Engineer: The target is a phage protein, with this sequence: MIDVRGIANRLITNVNPNINAVLVVNNGYTIDEAGEQIPDYSEHDITVQLQSLSTRDLDHLGVINQQGQFIYAYARGQISALRRTKDKGSDKMKFAAYGEDDVSEWNVTQVIESYPAWVKVLLWRQ

The starting minibinder is: SIYAKILAEAYEGLKKALENGGNFRYMEKVFKRLEKKYPKYPKEIEEVFALHMEIIWEIGDIRAQQ

Structure prediction before any mutation:
């Protein structure tokens, strides 16, 4: 009865493009020979699809008056670090957003939902 | 069967998601509603949701190549 793929094929132009992106994970720091803190980052290949927020979303999240831009990202790939409960808010994603030629850097402010194959996050940039 | 009802409701949700520009949020709302309506069938709902989300991800890959 259900021909899910047939329906999707007929409406293909209505689906937002996937974007290749880089997840930058803050793993804390190490201490060098001089006692200095050296940040420890790793980069991971991910795929994202972006969705805008409504005014209701901004209000519910408590960020309606905050400067900058917020966007949802649905992310899959090497995303296991996003599911950690520690150090949330220090990870970043890099990608060229829809309609933009240049890669921009977005802060991962919140993991909204976590599913086995993908996560939904709130991203912010100035 | 209950599974068939879940499939039918998820199918209508997928149609609406695709009609609204591939909005994953529409599909999330359908999934949440199904969980409330069929609380004894979380595994079945998760399987159906994963299937539909994979289709949307595949289309997103096709769109990226255009």

Analyst: All structures and binding outcomes here are computed predictions, not measurements.

Engineer: Does the first trial, P39K/W57F, undermine what the starting binder does well?

Analyst: No, it is predicted to keep pace, and the start remains the baseline. Like Trp57, binder Phe57 lies against target Thr47, Tyr74 and Arg76 and keeps a backbone hydrogen bond to Asn18, suggesting a smaller ring can serve here. Binder position 39 has no lasting contact either way.

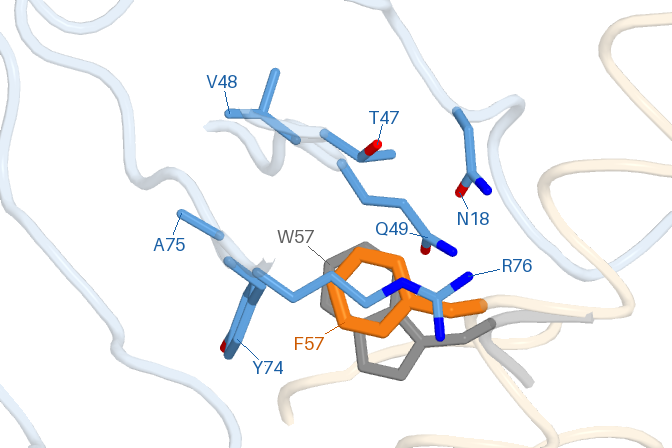
W57F, with the old side chain gray, the new one orange, and target residues including Asn18, Thr47, Tyr74 and Arg76 blue. In every panel, a dashed line is a polar contact in that particular model; a bond that most other predictions lack is treated as absent in the text.

Engineer: Does the L18V/I55H variant retain less affinity than the baseline?

Analyst: No, predicted affinity is about the same, so neither swap is kept. The shorter binder Val18 still reaches target Leu11 but loses Ala8. Binder His55 rests on target Val4 and Arg5, as isoleucine does.

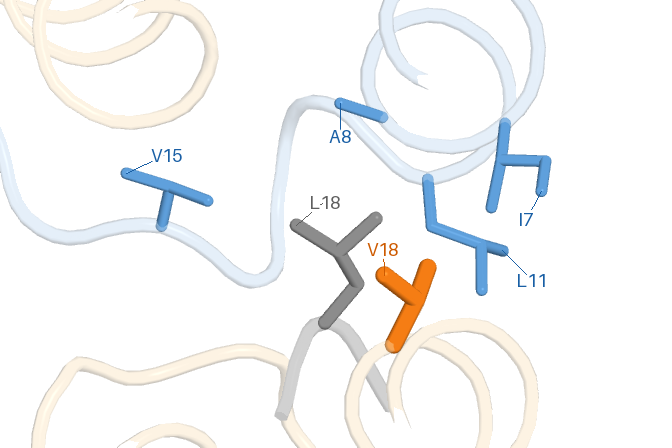
L18V with target Ile7, Ala8, Leu11 and Val15.

Engineer: Is R25E/F31R an upgrade for binding?

Analyst: Yes, it's a predicted upgrade and becomes the baseline. The contacts don't explain why. Binder Arg25's salt bridge to target Asp57 gives way to neighboring negative charges, normally unfavorable, and its hydrogen bond to target Tyr74 disappears. Binder position 31 meets target Tyr115 with either side chain.

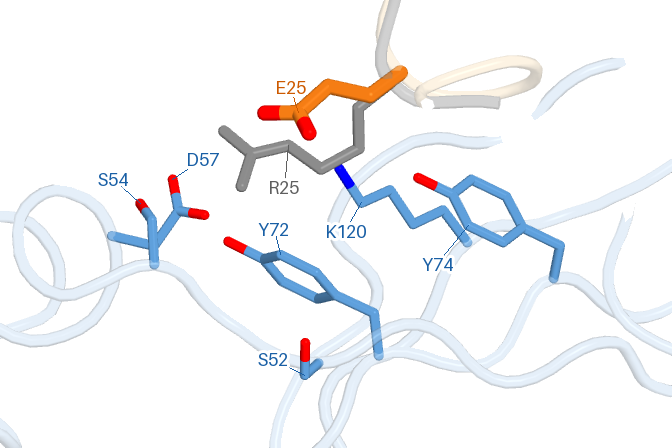
R25E with target residues including Asp57, Tyr74 and Lys120.

Engineer: Does I2M/I45T undermine the baseline?

Analyst: Yes, modelled binding weakens, and the pair is dropped. Neither binder position touches the target consistently, before or after. Elsewhere, binder Trp57 trades target Gln49 for Trp118, and binder Glu46 leaves target Pro116, but no clear cause emerges.

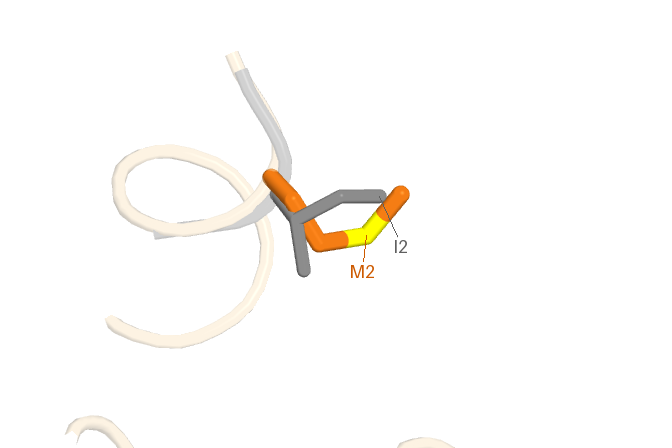
I2M, with the old binder laid onto the new pose and no target residue close enough to draw.

Engineer: Does M53W/G60N retain less affinity?

Analyst: Yes, far less is predicted, so the baseline stands. In the baseline, binder Met53 sits against target Trp118, and binder Gly60 bonds backbone to backbone with target Asn18. The variant cannot be placed reliably. Added bulk at either site on the third helix may obstruct a close fit.

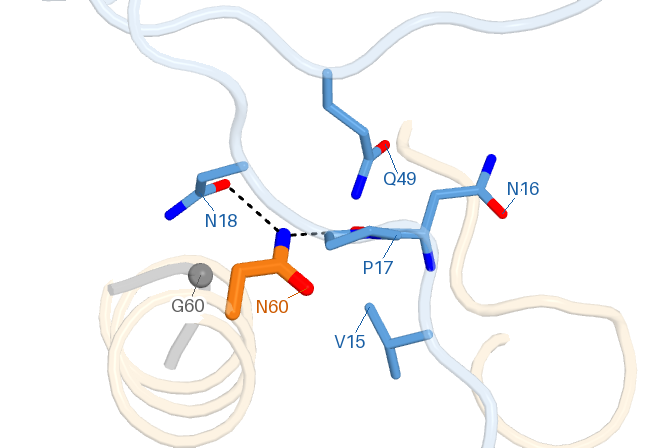
G60N with target Val15, Asn16, Pro17, Asn18 and Gln49.

Engineer: Is N20Y/I62V an upgrade?

Analyst: No, it's a sideways move in the predictions and isn't kept. Binder loop position 20 only grazes target Asn14 with either residue, while binder position 62 exchanges a faint contact with target Ile12 for one with Val4. Both look peripheral.

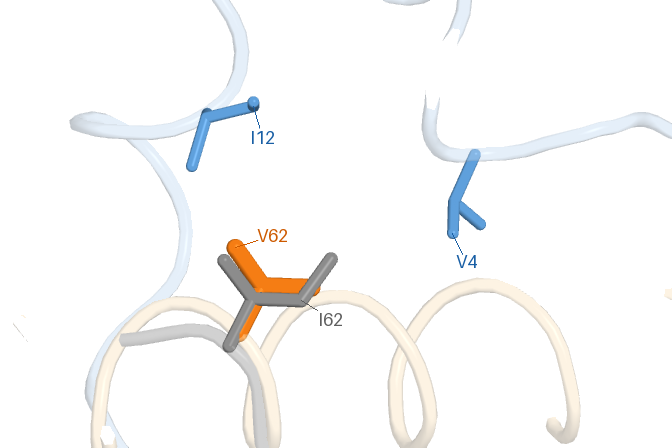
I62V with target Val4 and Ile12.

Engineer: Does I2M/K16L/M27L undermine what already works?

Analyst: No, computed binding keeps pace, leaving the baseline unchanged. None of these helical binder positions holds a target contact. Binder Gly21 gains backbone hydrogen bonds to target Asn14, Asn16 and Gln51, without a net benefit.

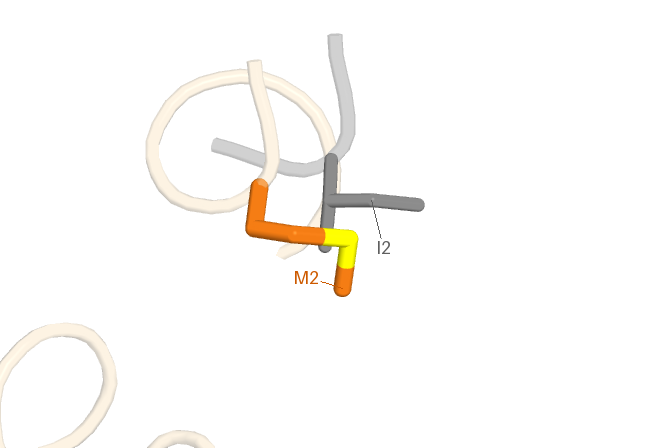
I2M, with no target residue near enough to show.

Engineer: Does E28R/E54Q/W57F retain less affinity?

Analyst: Yes, it is expected to retain less and is set aside. Binder position 28 switches its salt bridge from target Lys120 to Glu113, leaving arginine near the positive lysine. Binder Gln54, being neutral, loses glutamate's bridge to target Arg76. Binder Phe57 covers less than tryptophan, this time missing target Thr47 and Tyr74. Any of these could contribute.

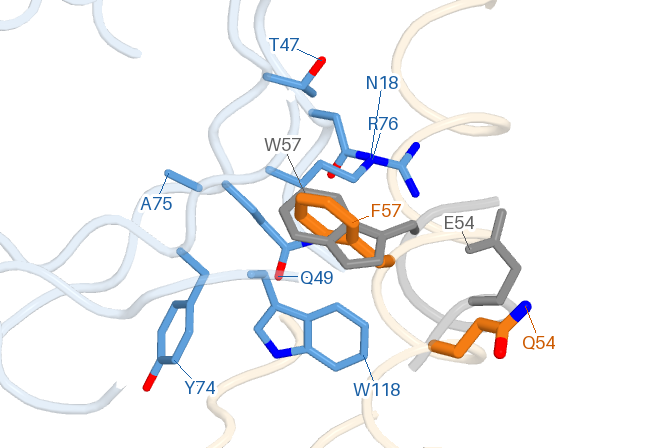
W57F and E54Q with target residues including Asn18, Thr47, Tyr74 and Arg76.

Engineer: Is G60F/R63L an upgrade?

Analyst: No, it's a steep predicted downgrade and is discarded. No dependable bound structure emerges. Leucine cannot reproduce binder Arg63's side-chain hydrogen bonds to the backbone of target Thr13 and Val15, and a ring replacing binder Gly60 may crowd the approach to target Asn18.

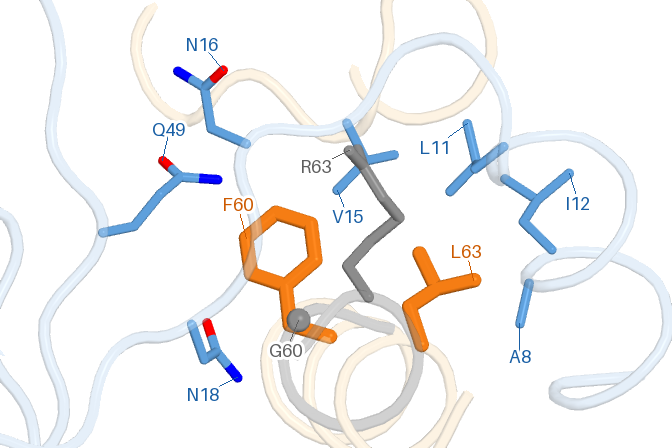
R63L and G60F with target residues including Ile12, Val15 and Asn18.

Engineer: Does M27L/I45T/H52N undermine the baseline?

Analyst: No, it builds on it with a large predicted gain and becomes the new baseline. None of these binder positions has a steady target contact on either side of the swap, so the effect may be indirect. Binder Gly21 gains bonds to target Asn14, Asn16 and Gln51, but those also appear with I2M/K16L/M27L, without improvement. Only H52N is new, though nothing isolates it.

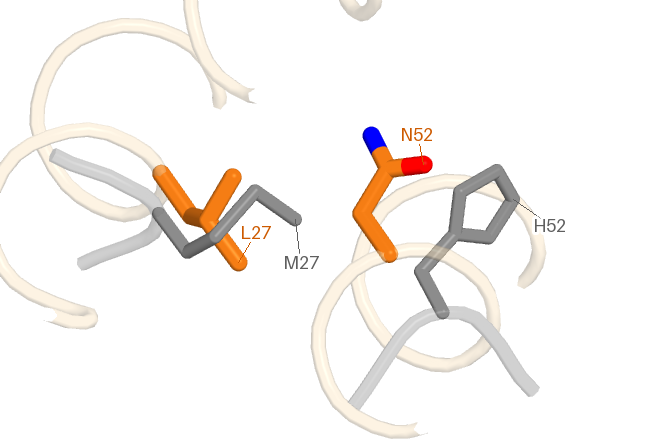
H52N and M27L, with no target residue within drawing range.

Engineer: Does L18F/M53Y retain less affinity?

Analyst: Yes, much less by prediction, so neither swap stays. Binder Phe18 engages target Leu11 more than leucine does, but binder Tyr53 keeps only target Trp118, where methionine also reaches Tyr115. Binder Gly21's backbone bonds vanish too. The rigid rings may disturb the fit.

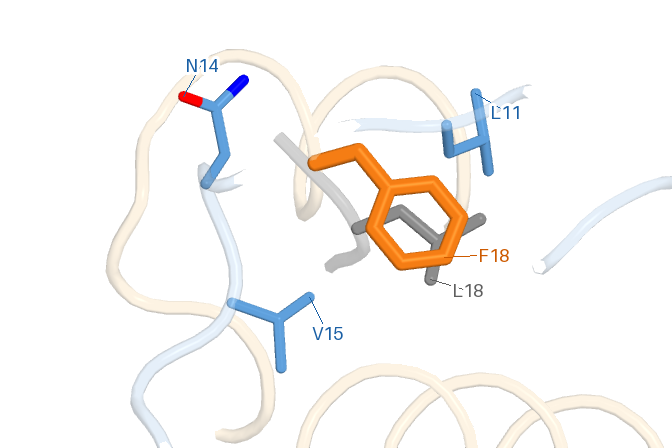
L18F with target Leu11, Asn14 and Val15.

Engineer: Is G22Y/D61F an upgrade?

Analyst: No, it's a large computed downgrade, and the baseline holds. Binder Gly22 skims target Asn14, Val15, Gln49 and Gln51, whereas Tyr22 finds no stable partner and neighboring Gly21 loses its bonds. Binder Phe61 also lacks aspartate's hydrogen bond to target Asn18. Both loop shape and that polar link may matter.

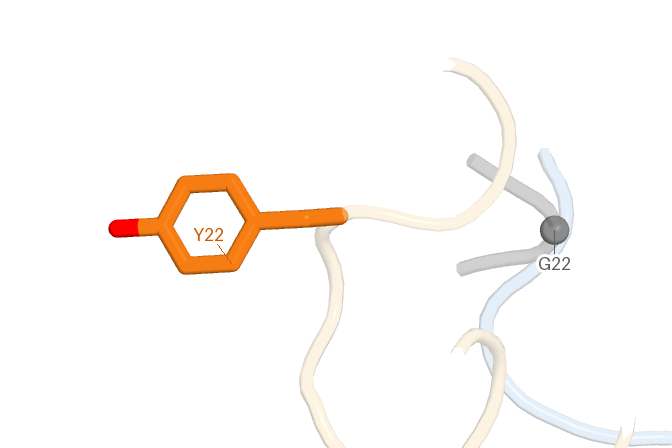
G22Y, with the old binder overlaid on the new pose and no target residue close enough to draw.

Engineer: Does K16L/E46Q undermine the baseline?

Analyst: No, it builds on it, improving predicted binding, and both swaps join the baseline. Binder position 16 stays off the target, and binder Gln46 loses glutamate's glancing contact with target Pro116. Each swap removes a charge, but the contacts leave the gain unexplained.

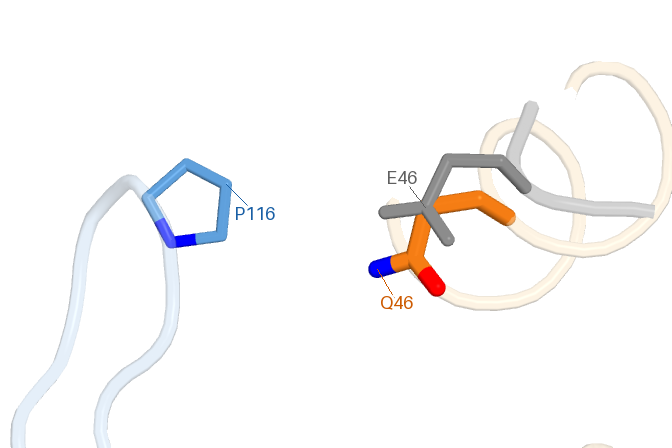
E46Q with target Pro116.

Engineer: Does G21N/E28L/R63M retain less affinity?

Analyst: Yes, modelled affinity falls sharply, and the swaps are dropped. Binder Met63 still lies along target Ile12, Thr13, Val15 and Pro17, but lacks arginine's hydrogen bonds to the backbone there. Binder Leu28 likewise touches target Tyr115 without glutamate's hydrogen bond. Binder Asn21 preserves glycine's bonds, so the polar losses seem the likelier cause.

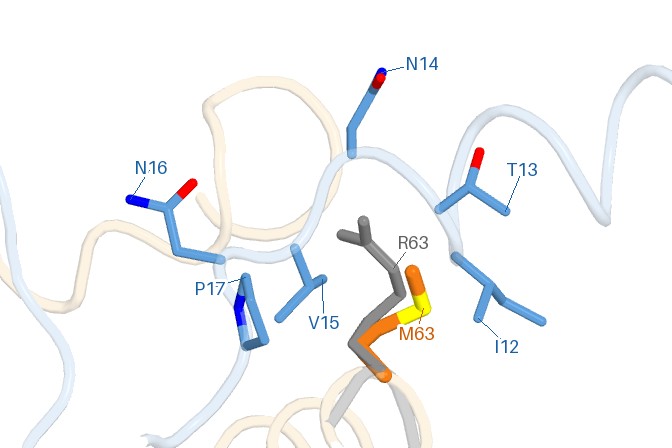
R63M with target Ile12 through Pro17.

Engineer: Is E28K/R63V/A64S an upgrade?

Analyst: No, it's predicted to be a major downgrade and isn't adopted. Binder Lys28 forms a salt bridge with target Glu113, but leaves Tyr115 and sits near positive Lys120. Binder Val63 cannot bond to the target backbone as arginine does, plausibly a costly loss. Binder position 64 stays marginal beside target Pro17 and Asn18.

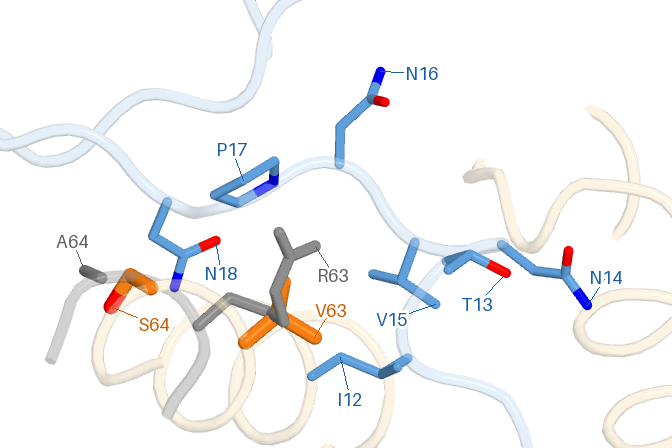
R63V and A64S with target Ile12 through Asn18.

Engineer: Does E19L/W57Q undermine the baseline?

Analyst: Yes, severely in the predictions, so it goes no further. Binder position 19 keeps touching target Leu11. Binder Gln57 retains the backbone bond to target Asn18 but gives up tryptophan's broad coverage, including Thr47, Gln49, Tyr74, Arg76 and Trp118. A flexible amide probably cannot replace an aromatic face there.

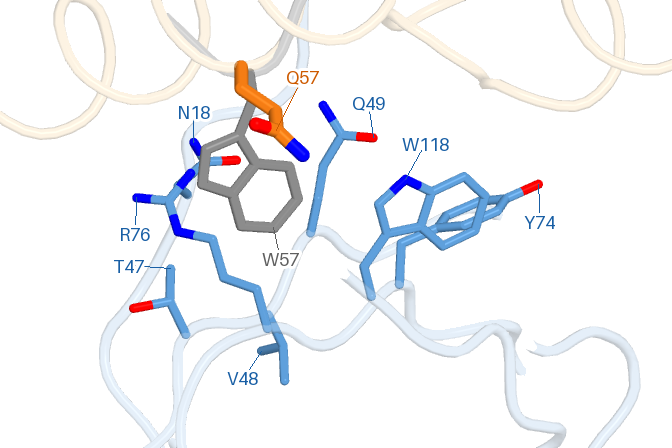
W57Q with target residues including Thr47, Gln49, Tyr74, Arg76 and Trp118.

Engineer: Does K15H/I56L/D61V retain less affinity?

Analyst: Yes, far less is expected, and the baseline stays. Binder position 15 remains out of steady contact, and position 56 only brushes target Val15. Binder Val61 loses aspartate's hydrogen bond to target Asn18, echoing D61F, although this trial cannot single it out.

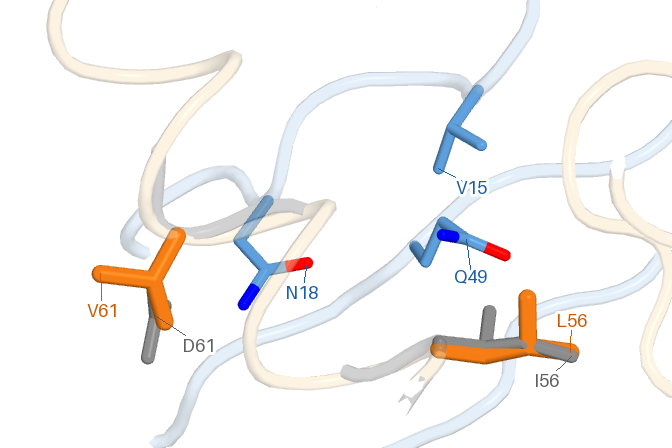
I56L and D61V with target Val15, Asn18 and Gln49.

Engineer: Is N20K/G22Q/R63Y an upgrade?

Analyst: No, it's a large modelled downgrade and is left behind. Binder Tyr63 bonds to the backbone of target Ile12 instead of Thr13 and Val15. In the binder loop, Lys20 loses a faint contact, Gln22 only skirts the target, and Gly21 loses its bonds to target Asn16 and Gln51. Either region could be responsible.

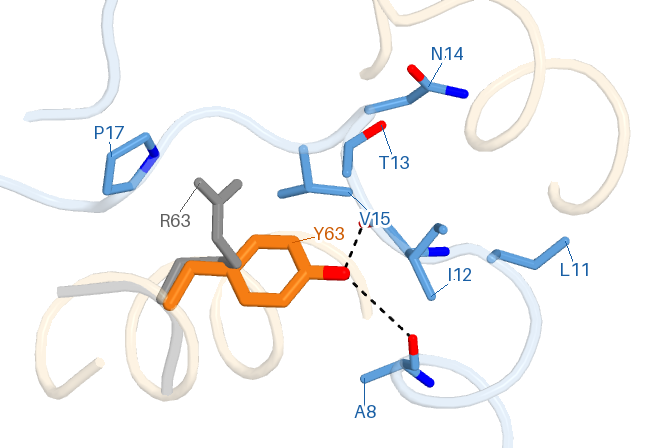
R63Y with target residues including Ile12, Thr13, Val15 and Pro17.

Engineer: Does Y11R/G22N/F49L undermine the baseline?

Analyst: Yes, predicted binding is much weaker, so it isn't kept. Binder Asn22 presses more closely on target Gln51 than glycine does, while binder Gly21 and Asn23 lose their hold on it, suggesting a displaced loop. Binder Leu49 also loses phenylalanine's contact with target Tyr115. Binder position 11 has no regular partner either way.

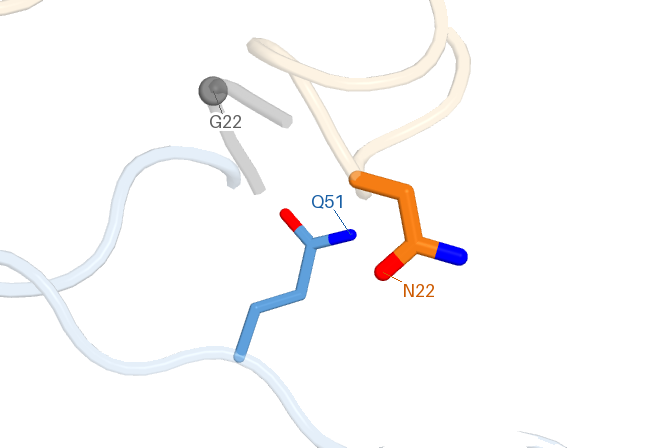
G22N with target Gln51, the old binder laid onto the new pose.

Engineer: Which design comes out best overall?

Analyst: The one carrying K16L/R25E/M27L/F31R/I45T/E46Q/H52N, predicted to bind far better than the start, with a confidently modelled interface. Its sequence is: SIYAKILAEAYEGLKLALENGGNFEYLEKVRKRLEKKYPKYPKETQEVFALNMEIIWEIGDIRAQQ

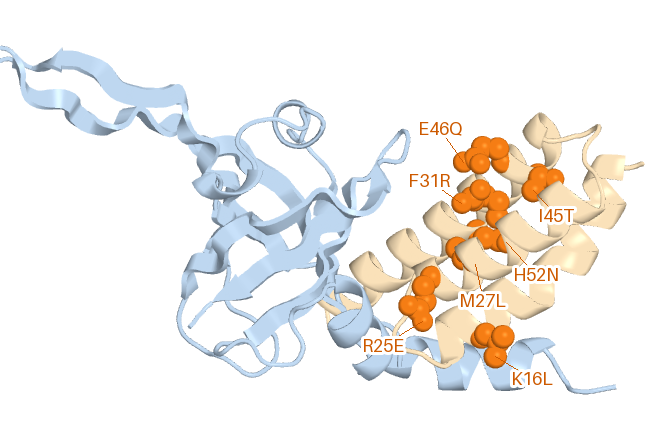
The final complex, with the target pale blue, the binder pale orange, and side chains that differ from the start as orange spheres.

Engineer: What does this target want from a binder?

Analyst: The predictions favor a third helix with an aromatic ring at binder position 57, over target Thr47, Tyr74 and Arg76. They also favor tiny binder Gly60 and hydrogen-bonding Asp61 at target Asn18, and binder Arg63 donating hydrogen bonds to the backbone of target Thr13 and Val15. Nearby, acidic binder Glu54 pairs with target Arg76, while hydrophobic binder Phe49 and Met53 cover the target's Tyr115 and Trp118 patch, where binder Glu28 adds a hydrogen bond. In the binder loop, Gly22 appears to let Gly21 reach target Asn16 and Gln51.

The predictions disfavor enlarging binder Gly22 or Gly60, putting bulky rings at 53, or removing the polar bonds at 61 and 63, though all these inferences come from combined swaps. The predicted gains come mostly from positions with little direct contact, which favors preserving the central contacts while varying their surroundings.